Side-chain swaps in a minibinder against a Streptomyces cobalt-precorrin enzyme

The target is cobalt-precorrin 5A hydrolase / precorrin-3B C17-methyltransferase from an unclassified Streptomyces, and the sequence used may be a single domain of it. The site consists mostly of loops, bordered by strand and helix residues.

Target sequence: MLADAPRSAHLGTLVVGVGASRGVCADEVAGLVLEVLREAGLPVGAVAELVTVAPKVREPGIVGAAARLGLPLRAHPAEVLARVAVPHPSGAALAALGTPSVAEAAALVGGGQLLVPKRKSRPRDGHPSMATCALVRRPVGTVA

Starting binder: SSEEFFELSQDLFADGMYEALAEVYRKVIAAGTDKEALAGIARFLELIKRYAPKQYREFMEILGQ

The predicted pose of the binder on its target:
């Protein structure tokens, strides 16, 4: 086990939370996930799942990104995510509405350490960002 | 500042939080006194109108509610 599969012993320690506007393309979502993993110096093979909010579990760009990356996609109701404490809540308006960032809340719903806080995609030349992503390491010993 | 409001708009839009963004916009527009915020709103609406017209139409429907 240890000699042959040290990567397997750490498989599934990472959770990636994803938020997006409707109509985001899969390349934008997948590219952002890979960028966040690169920022953390971590392989996609260590990711257990992508997580998002329930209305977005069928969003084609998110579904397509999950498929492209070879990752399962999980979702939680907005009410569940609203109760998740996040280190970087978006602005006074979000705090007043009681809704945290989708990406960070989705990544943190199972607990763990926030490795990369919310990042927005950076599409070309003035196009609006349509995807967000955050990276969490699950508590030690957790298996999905 | 208009730059701060534009960035807030980008953050909420990218997260898909259209209802939250619309609520902020309705309050700023109704008050009508924060010229920097209004400029940021106008700039962001022009951006999504130009580059994401389907999402612009969806957002404007929500905003009008």
């Amino acid at each position: 086990m240890l000699a042959d599969a040290p990567r397997s012993a750490h498989l599934g320690t990472l959770v990636v939370g994803v938020g997006a506007s409707r109509g985001v393309c899969a390349d934008e979502v997948a590219g952002l996930v890979l960028e966040v993993l690169r920022e953390a110096g971590l392989p996609v093979g260590a990711v257990a799942e992508l997580v998002t909010v329930a209305p977005k579990v069928r969003e084609p760009g998110i579904v397509g990104a999950a498929a492209r990356l070879g990752l399962p996609l999980r979702a939680h109701p907005a009410e569940v995510l609203a109760r998740v404490a996040v280190p970087h809540p978006s602005g006074a308006a979000l705090a007043a509405l009681g809704t945290p960032s989708v990406a960070e809340a989705a990544a943190l719903v199972g607990g763990g350490q926030l490795l990369v806080p919310k990042r927005k995609s950076r599409p070309r030349d003035g196009h609006p960002s349509m995807a967000t992503c955050a990276l969490v390491r699950r508590p030690v010993g957790t298996v999905a | 500042s208009s730059e701060e409001f534009f960035e807030l708009s980008q953050d909420l839009f990218a997260d898909g939080m259209y209802e939250a963004l619309a609520e902020v916009y309705r309050k700023v527009i109704a008050a009508g006194t924060d010229k920097e915020a209004l400029a940021g709103i106008a700039r962001f609406l022009e951006l999504i109108k130009r580059y994401a017209p389907k999402q612009y139409r969806e957002f404007m429907e929500i905003l009008g509610q």

The binder has 65 residues in four helices. Its helix 1 lies against target A20, S21, K118, K120, V102 and P128 to T132, while helix 3 covers the target loop from G126 to P128 and helix 4 reaches target R22. All structures and effects reported here come from computational prediction, and none is measured. Each mutant is compared with the parent, the best design up to that point, and swaps are always in the binder.

The L8P mutant underperforms the starting design in silico by a wide margin. L8 has no stable contact with the target, yet with proline the model cannot place the binder reliably. Proline lacks a backbone NH and probably disrupts helix 1, which presents much of the interface.

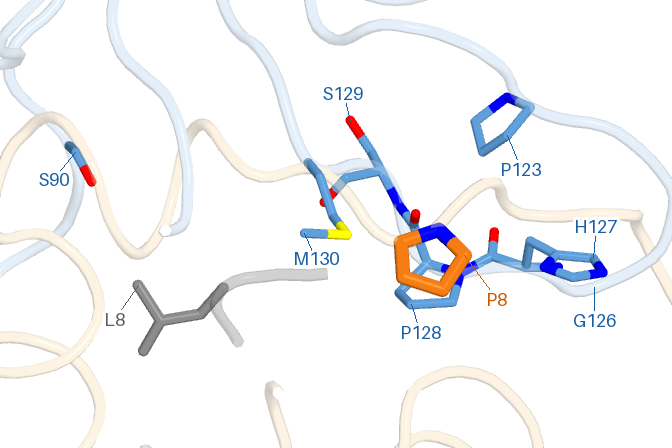
L8P laid onto the parent's pose near target P123 and G126 to M130, with the old side chain gray, the new one orange and target residues blue. Throughout, dashed lines are the polar contacts of just the one model drawn; the discussion ignores those that don't recur across predictions.

Q10N and M17Q together outperform the parent in silico. The shorter N10 keeps the hydrogen bond to the target S129 backbone but leaves P128. In the loop after helix 1, M17 rested on target T99 and V102, whereas the amide of Q17 allows a hydrogen bond to the P100 backbone. The salt bridge to target K118 also passes from binder D15 to D11. Neither swap can be credited alone, and both are carried forward.

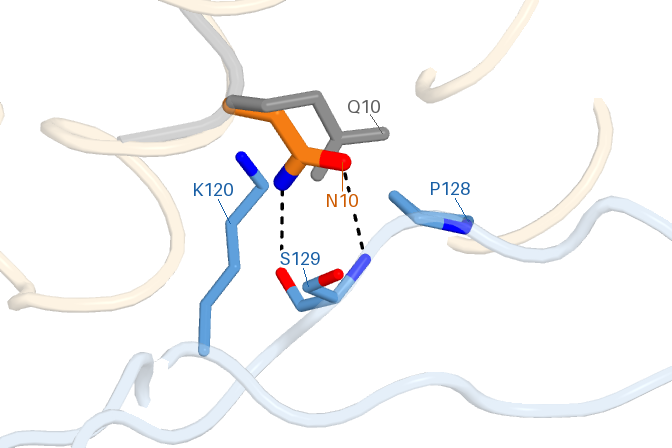
Q10N with target K120, P128 and S129.

With N10Y, the design underperforms heavily in silico. Tyrosine retains the bond to target S129 and adds packing on P128, but binder F13 comes away from target S21 and P128, and binder A14 from target A131. The ring may be too bulky to let the rest of helix 1 settle.

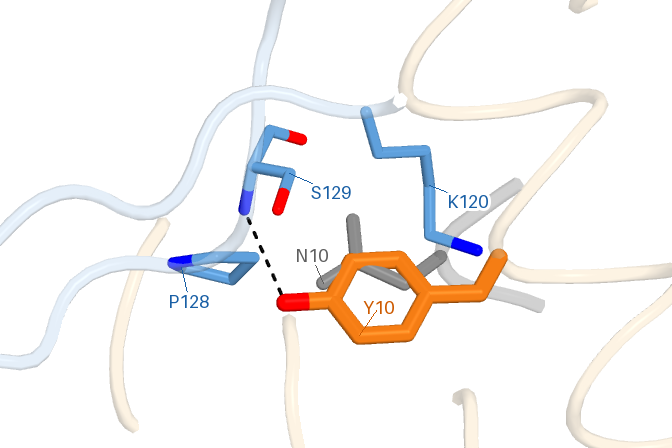
N10Y with target K120, P128 and S129.

F13V outperforms the parent in silico and replaces it. F13 lay against target S21 and P128, while valine packs on M130 and preserves the backbone hydrogen bond to S21. Binder N10 now reaches target P128, although A14 loses its own backbone bond to S21. A compact hydrophobic side chain appears to fit better between these target loops.

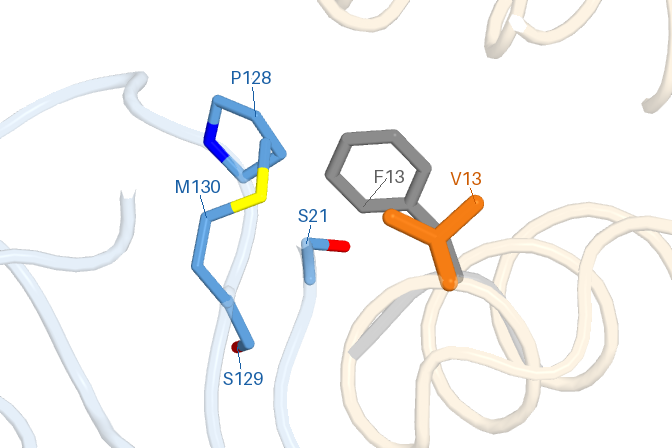
F13V with target S21, P128, S129 and M130.

The D15P swap underperforms severely in silico. At the end of helix 1, D15 hydrogen-bonds to target S101 and T132 and to the backbone of V102 and A103, a setting well suited to a carboxylate. Proline cannot make those side-chain bonds and may also distort the helix, and no dependable complex is predicted.

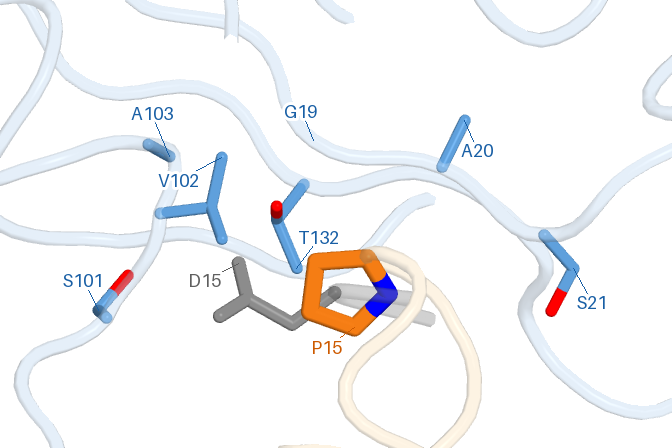
D15P laid onto the parent's pose among target G19 to S21, S101 to A103 and T132.

A mutant combining L47Y and Q55E falls far short, underperforming the parent in silico. Y47, in helix 3, stays on target P128 and adds a hydrogen bond to the G126 backbone. In helix 4, Q55 bonded to the target R22 backbone and packed on M130, but E55 only grazes them, perhaps because a carboxylate cannot donate a hydrogen bond as an amide does. Binder N10 also loses its hold on target P128 and S129. The cost cannot be divided between the swaps.

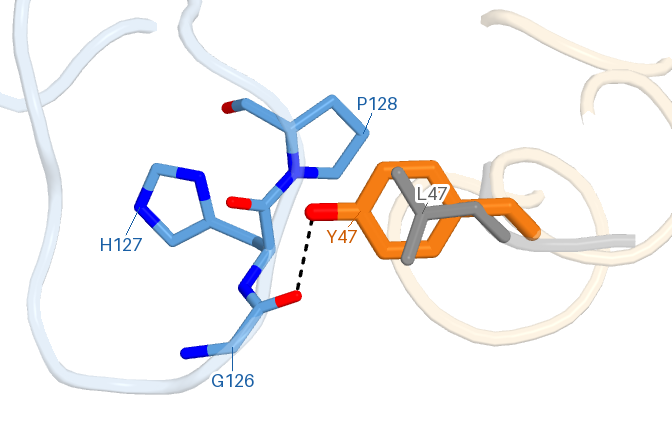
L47Y with target G126, H127 and P128.

L47S performs on a par with the parent in silico and is not kept. Serine hardly reaches target P128, on which leucine packed, and binder I48 loses that contact too. This packing therefore seems to contribute little.

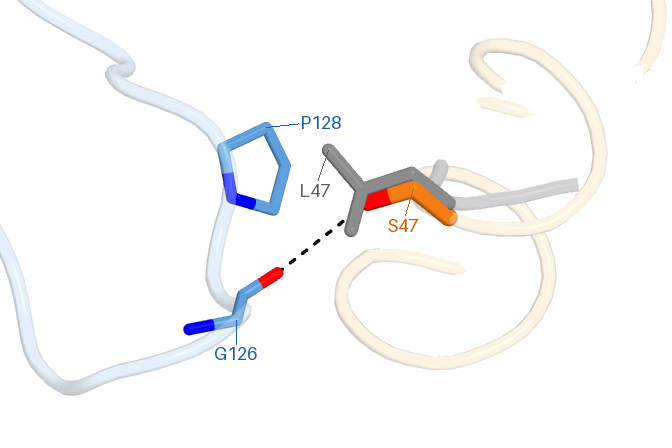
L47S with target G126 and P128.

Pairing V13F with Q55F gives a design that greatly underperforms in silico. F13 spreads over target S21 and P128 to M130, while binder N10 leaves P128. F55 holds neither of glutamine's contacts, and binder Y18 shifts its hydrogen bond from target S21 to the R22 backbone. Restoring F13 undoes an earlier gain, and losing the amide at 55 may add to the cost.

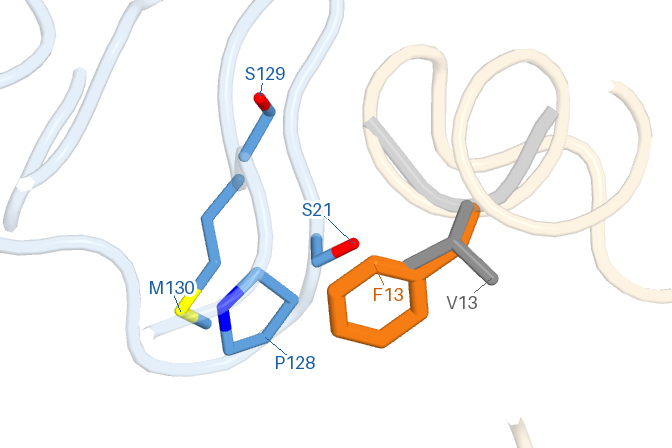
V13F with target S21, P128, S129 and M130.

V13W also underperforms in silico. Tryptophan keeps valine's contacts and adds packing and a hydrogen bond at target S21. However, binder N10, A14 and Q55 lose their packing on target P128, K120 and M130, respectively. As with phenylalanine, a large ring here seems to gain contacts at its neighbors' expense.

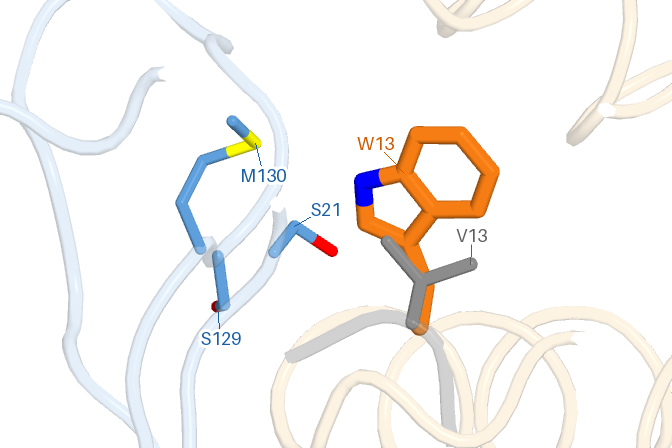
V13W with target S21, S129 and M130.

The mutant carrying F6I and Y51L outperforms the parent in silico, and both swaps are retained. Position 6, in helix 1, makes no lasting target contact with either residue. In helix 3, L51 keeps tyrosine's packing on target H127 and P128 and gives up G126. Leucine may suit the nonpolar proline ring, but the contacts do not explain the gain or show which swap produces it.

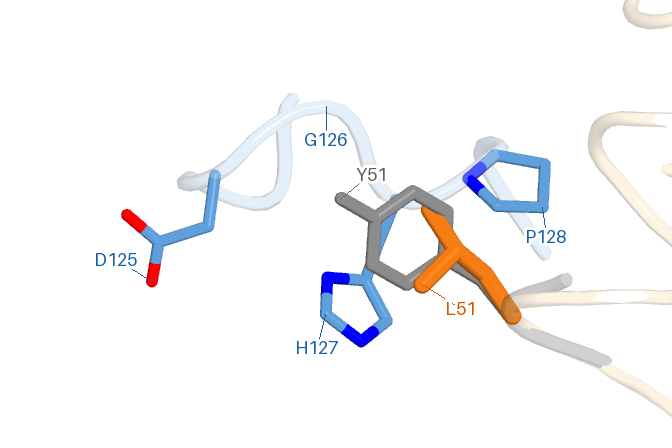
Y51L with target D125, G126, H127 and P128.

E46R with G64R leaves performance in silico essentially unchanged, so the parent stands. These positions, in helices 3 and 4, do not engage the target before or after the swaps.

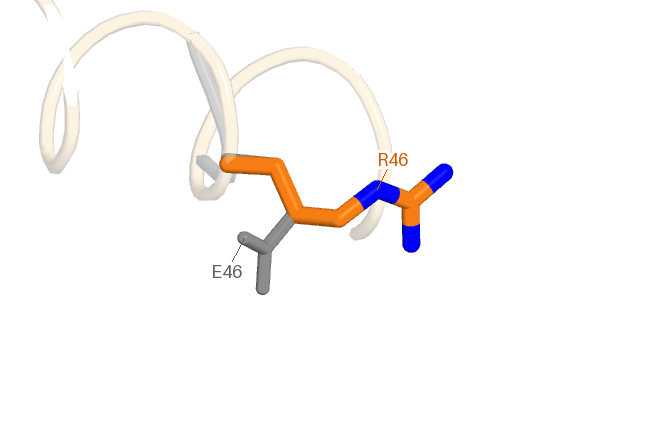
E46R from the double mutant, with no target residue near enough to draw.

On its own, E46R likewise matches the parent in silico and is set aside. The reversed charge still has no partner on the target.

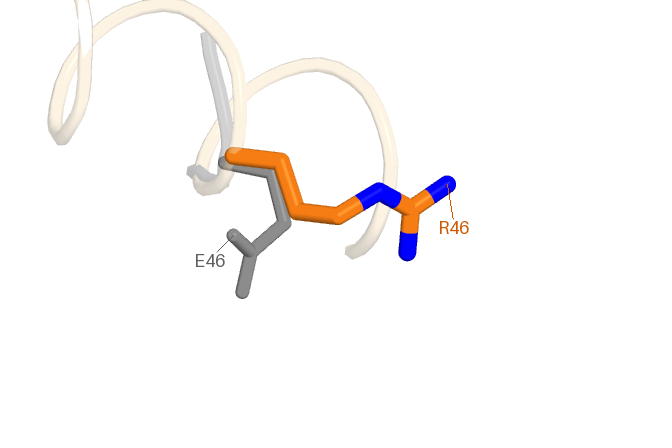
E46R alone, with no target residue near enough to draw.

L12M combined with Q17K underperforms by a large margin in silico. L12, in helix 1, packed on target L94, a contact that M12 fails to hold. K17 keeps the hydrogen bond to the target P100 backbone and adds one to T99, but no longer packs on V102. Binder D11 loses its salt bridge to target K118, and binder L51 leaves target P128, so the disturbance extends beyond the swapped positions.

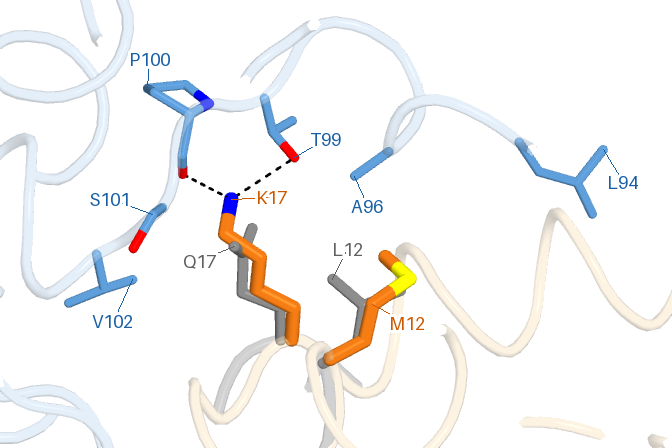
Q17K and L12M with target L94, A96 and T99 to V102.

E61R is neutral in silico and is not adopted. Neither glutamate nor arginine at this helix 4 position has a persistent target contact.

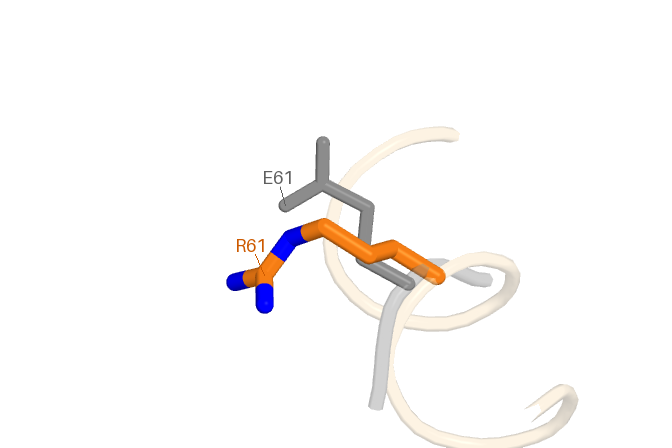
E61R, with no target residue near enough to draw.

Taken alone, L12M underperforms the parent in silico. Methionine here packs on target L94 as leucine does, so the contacts leave the loss unexplained, though the branched, less flexible leucine may fit better. The drop is smaller than in the double mutant, which suggests that Q17K added a cost there.

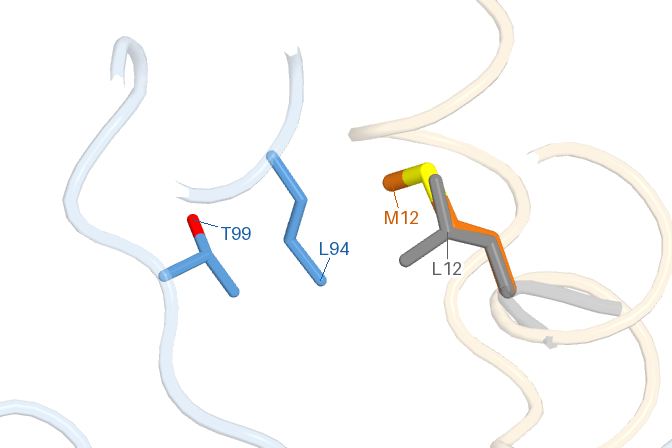
L12M with target L94 and T99.

N10L underperforms sharply in silico. Leucine is close to asparagine in size but cannot make its hydrogen bond to the target S129 backbone, and only brushes K120 and P128. Binder V13 comes off target M130, and binder A14 loses its backbone bond to target A20 and its packing on A131. Taken with N10Y, this suggests that the position needs a side chain both polar and compact.

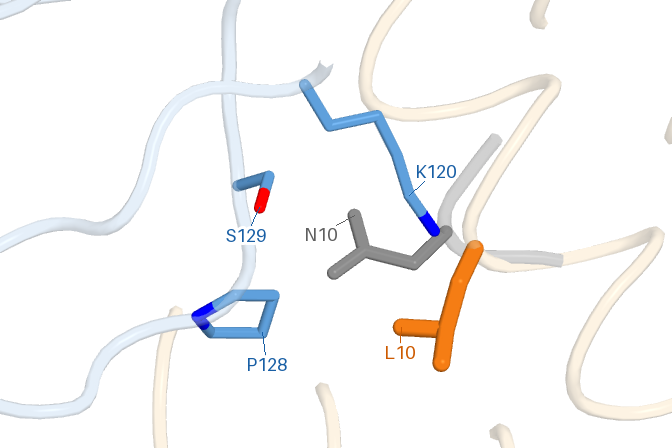
N10L with target K120, P128 and S129.

In silico, G16P underperforms the parent by a great deal. G16 begins the loop after helix 1 and lightly touches target A20, S21 and K56. With proline, the prediction finds no trustworthy placement, possibly because the rigid ring cannot adopt the turn that glycine allows.

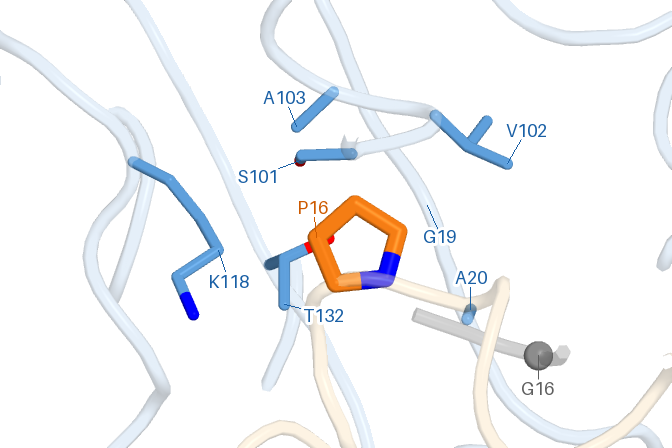
G16P laid onto the parent's pose near target G19, A20, S101 to A103, K118 and T132.

The G16D mutant strongly underperforms in silico as well. Aspartate forms salt bridges with target R22 and K56 and a hydrogen bond to the R22 backbone. Meanwhile, binder D11 loses its salt bridge to target K118, V13 its backbone bond to target S21, and D15 its bond to target S101. Both swaps at 16 are consistent with a tight turn that needs glycine to keep helix 1 in place.

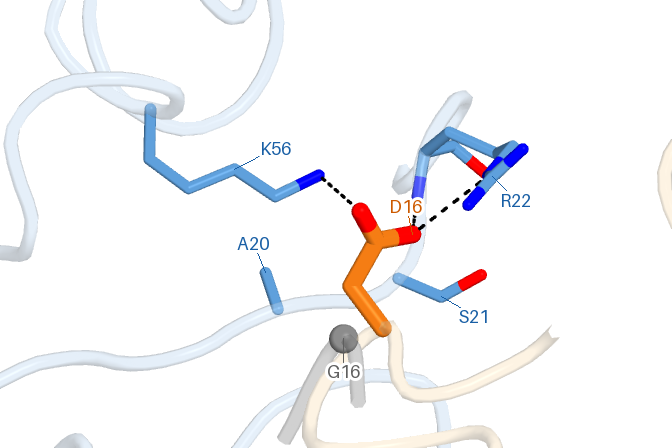
G16D with target A20, S21, R22 and K56.

The best design carries F6I, Q10N, F13V, M17Q and Y51L. It far outperforms the starting binder in silico, and its interface is predicted with confidence.

Final binder: SSEEFIELSNDLVADGQYEALAEVYRKVIAAGTDKEALAGIARFLELIKRLAPKQYREFMEILGQ

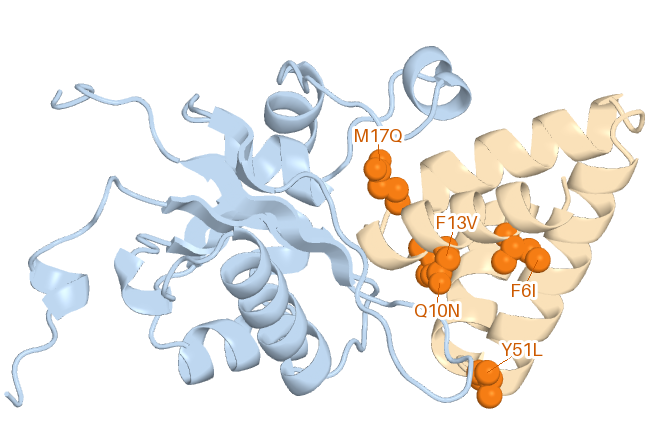
The final complex, with the target pale blue, the binder pale orange and the side chains that differ from the start as orange spheres.

For this target, the predictions favor an intact helix 1 and following loop as the core of the interface. They favor a compact amide at binder position 10 for the target S129 backbone, leucine at 12 against target L94, and a small hydrophobic residue at 13 against target M130. Aspartate at 15, bonding to target S101 to A103 and T132, and glycine at 16 are best retained. The best model also has binder E7 and D11 facing the target's lysines, A14 close against target A20 and Y18 on target S21, although these positions are not varied.

Support for glutamine at 17 and 55, which bond to the target backbone, and for leucine at 51 on target H127 and P128 comes only from combined swaps. Position 47 tolerates serine, and 46, 61 and 64 tolerate arginine. The predictions disfavor proline at 8, 15 or 16, aromatic rings at 10 or 13, leucine at 10, and new contacts gained at the expense of those that helix 1 already makes.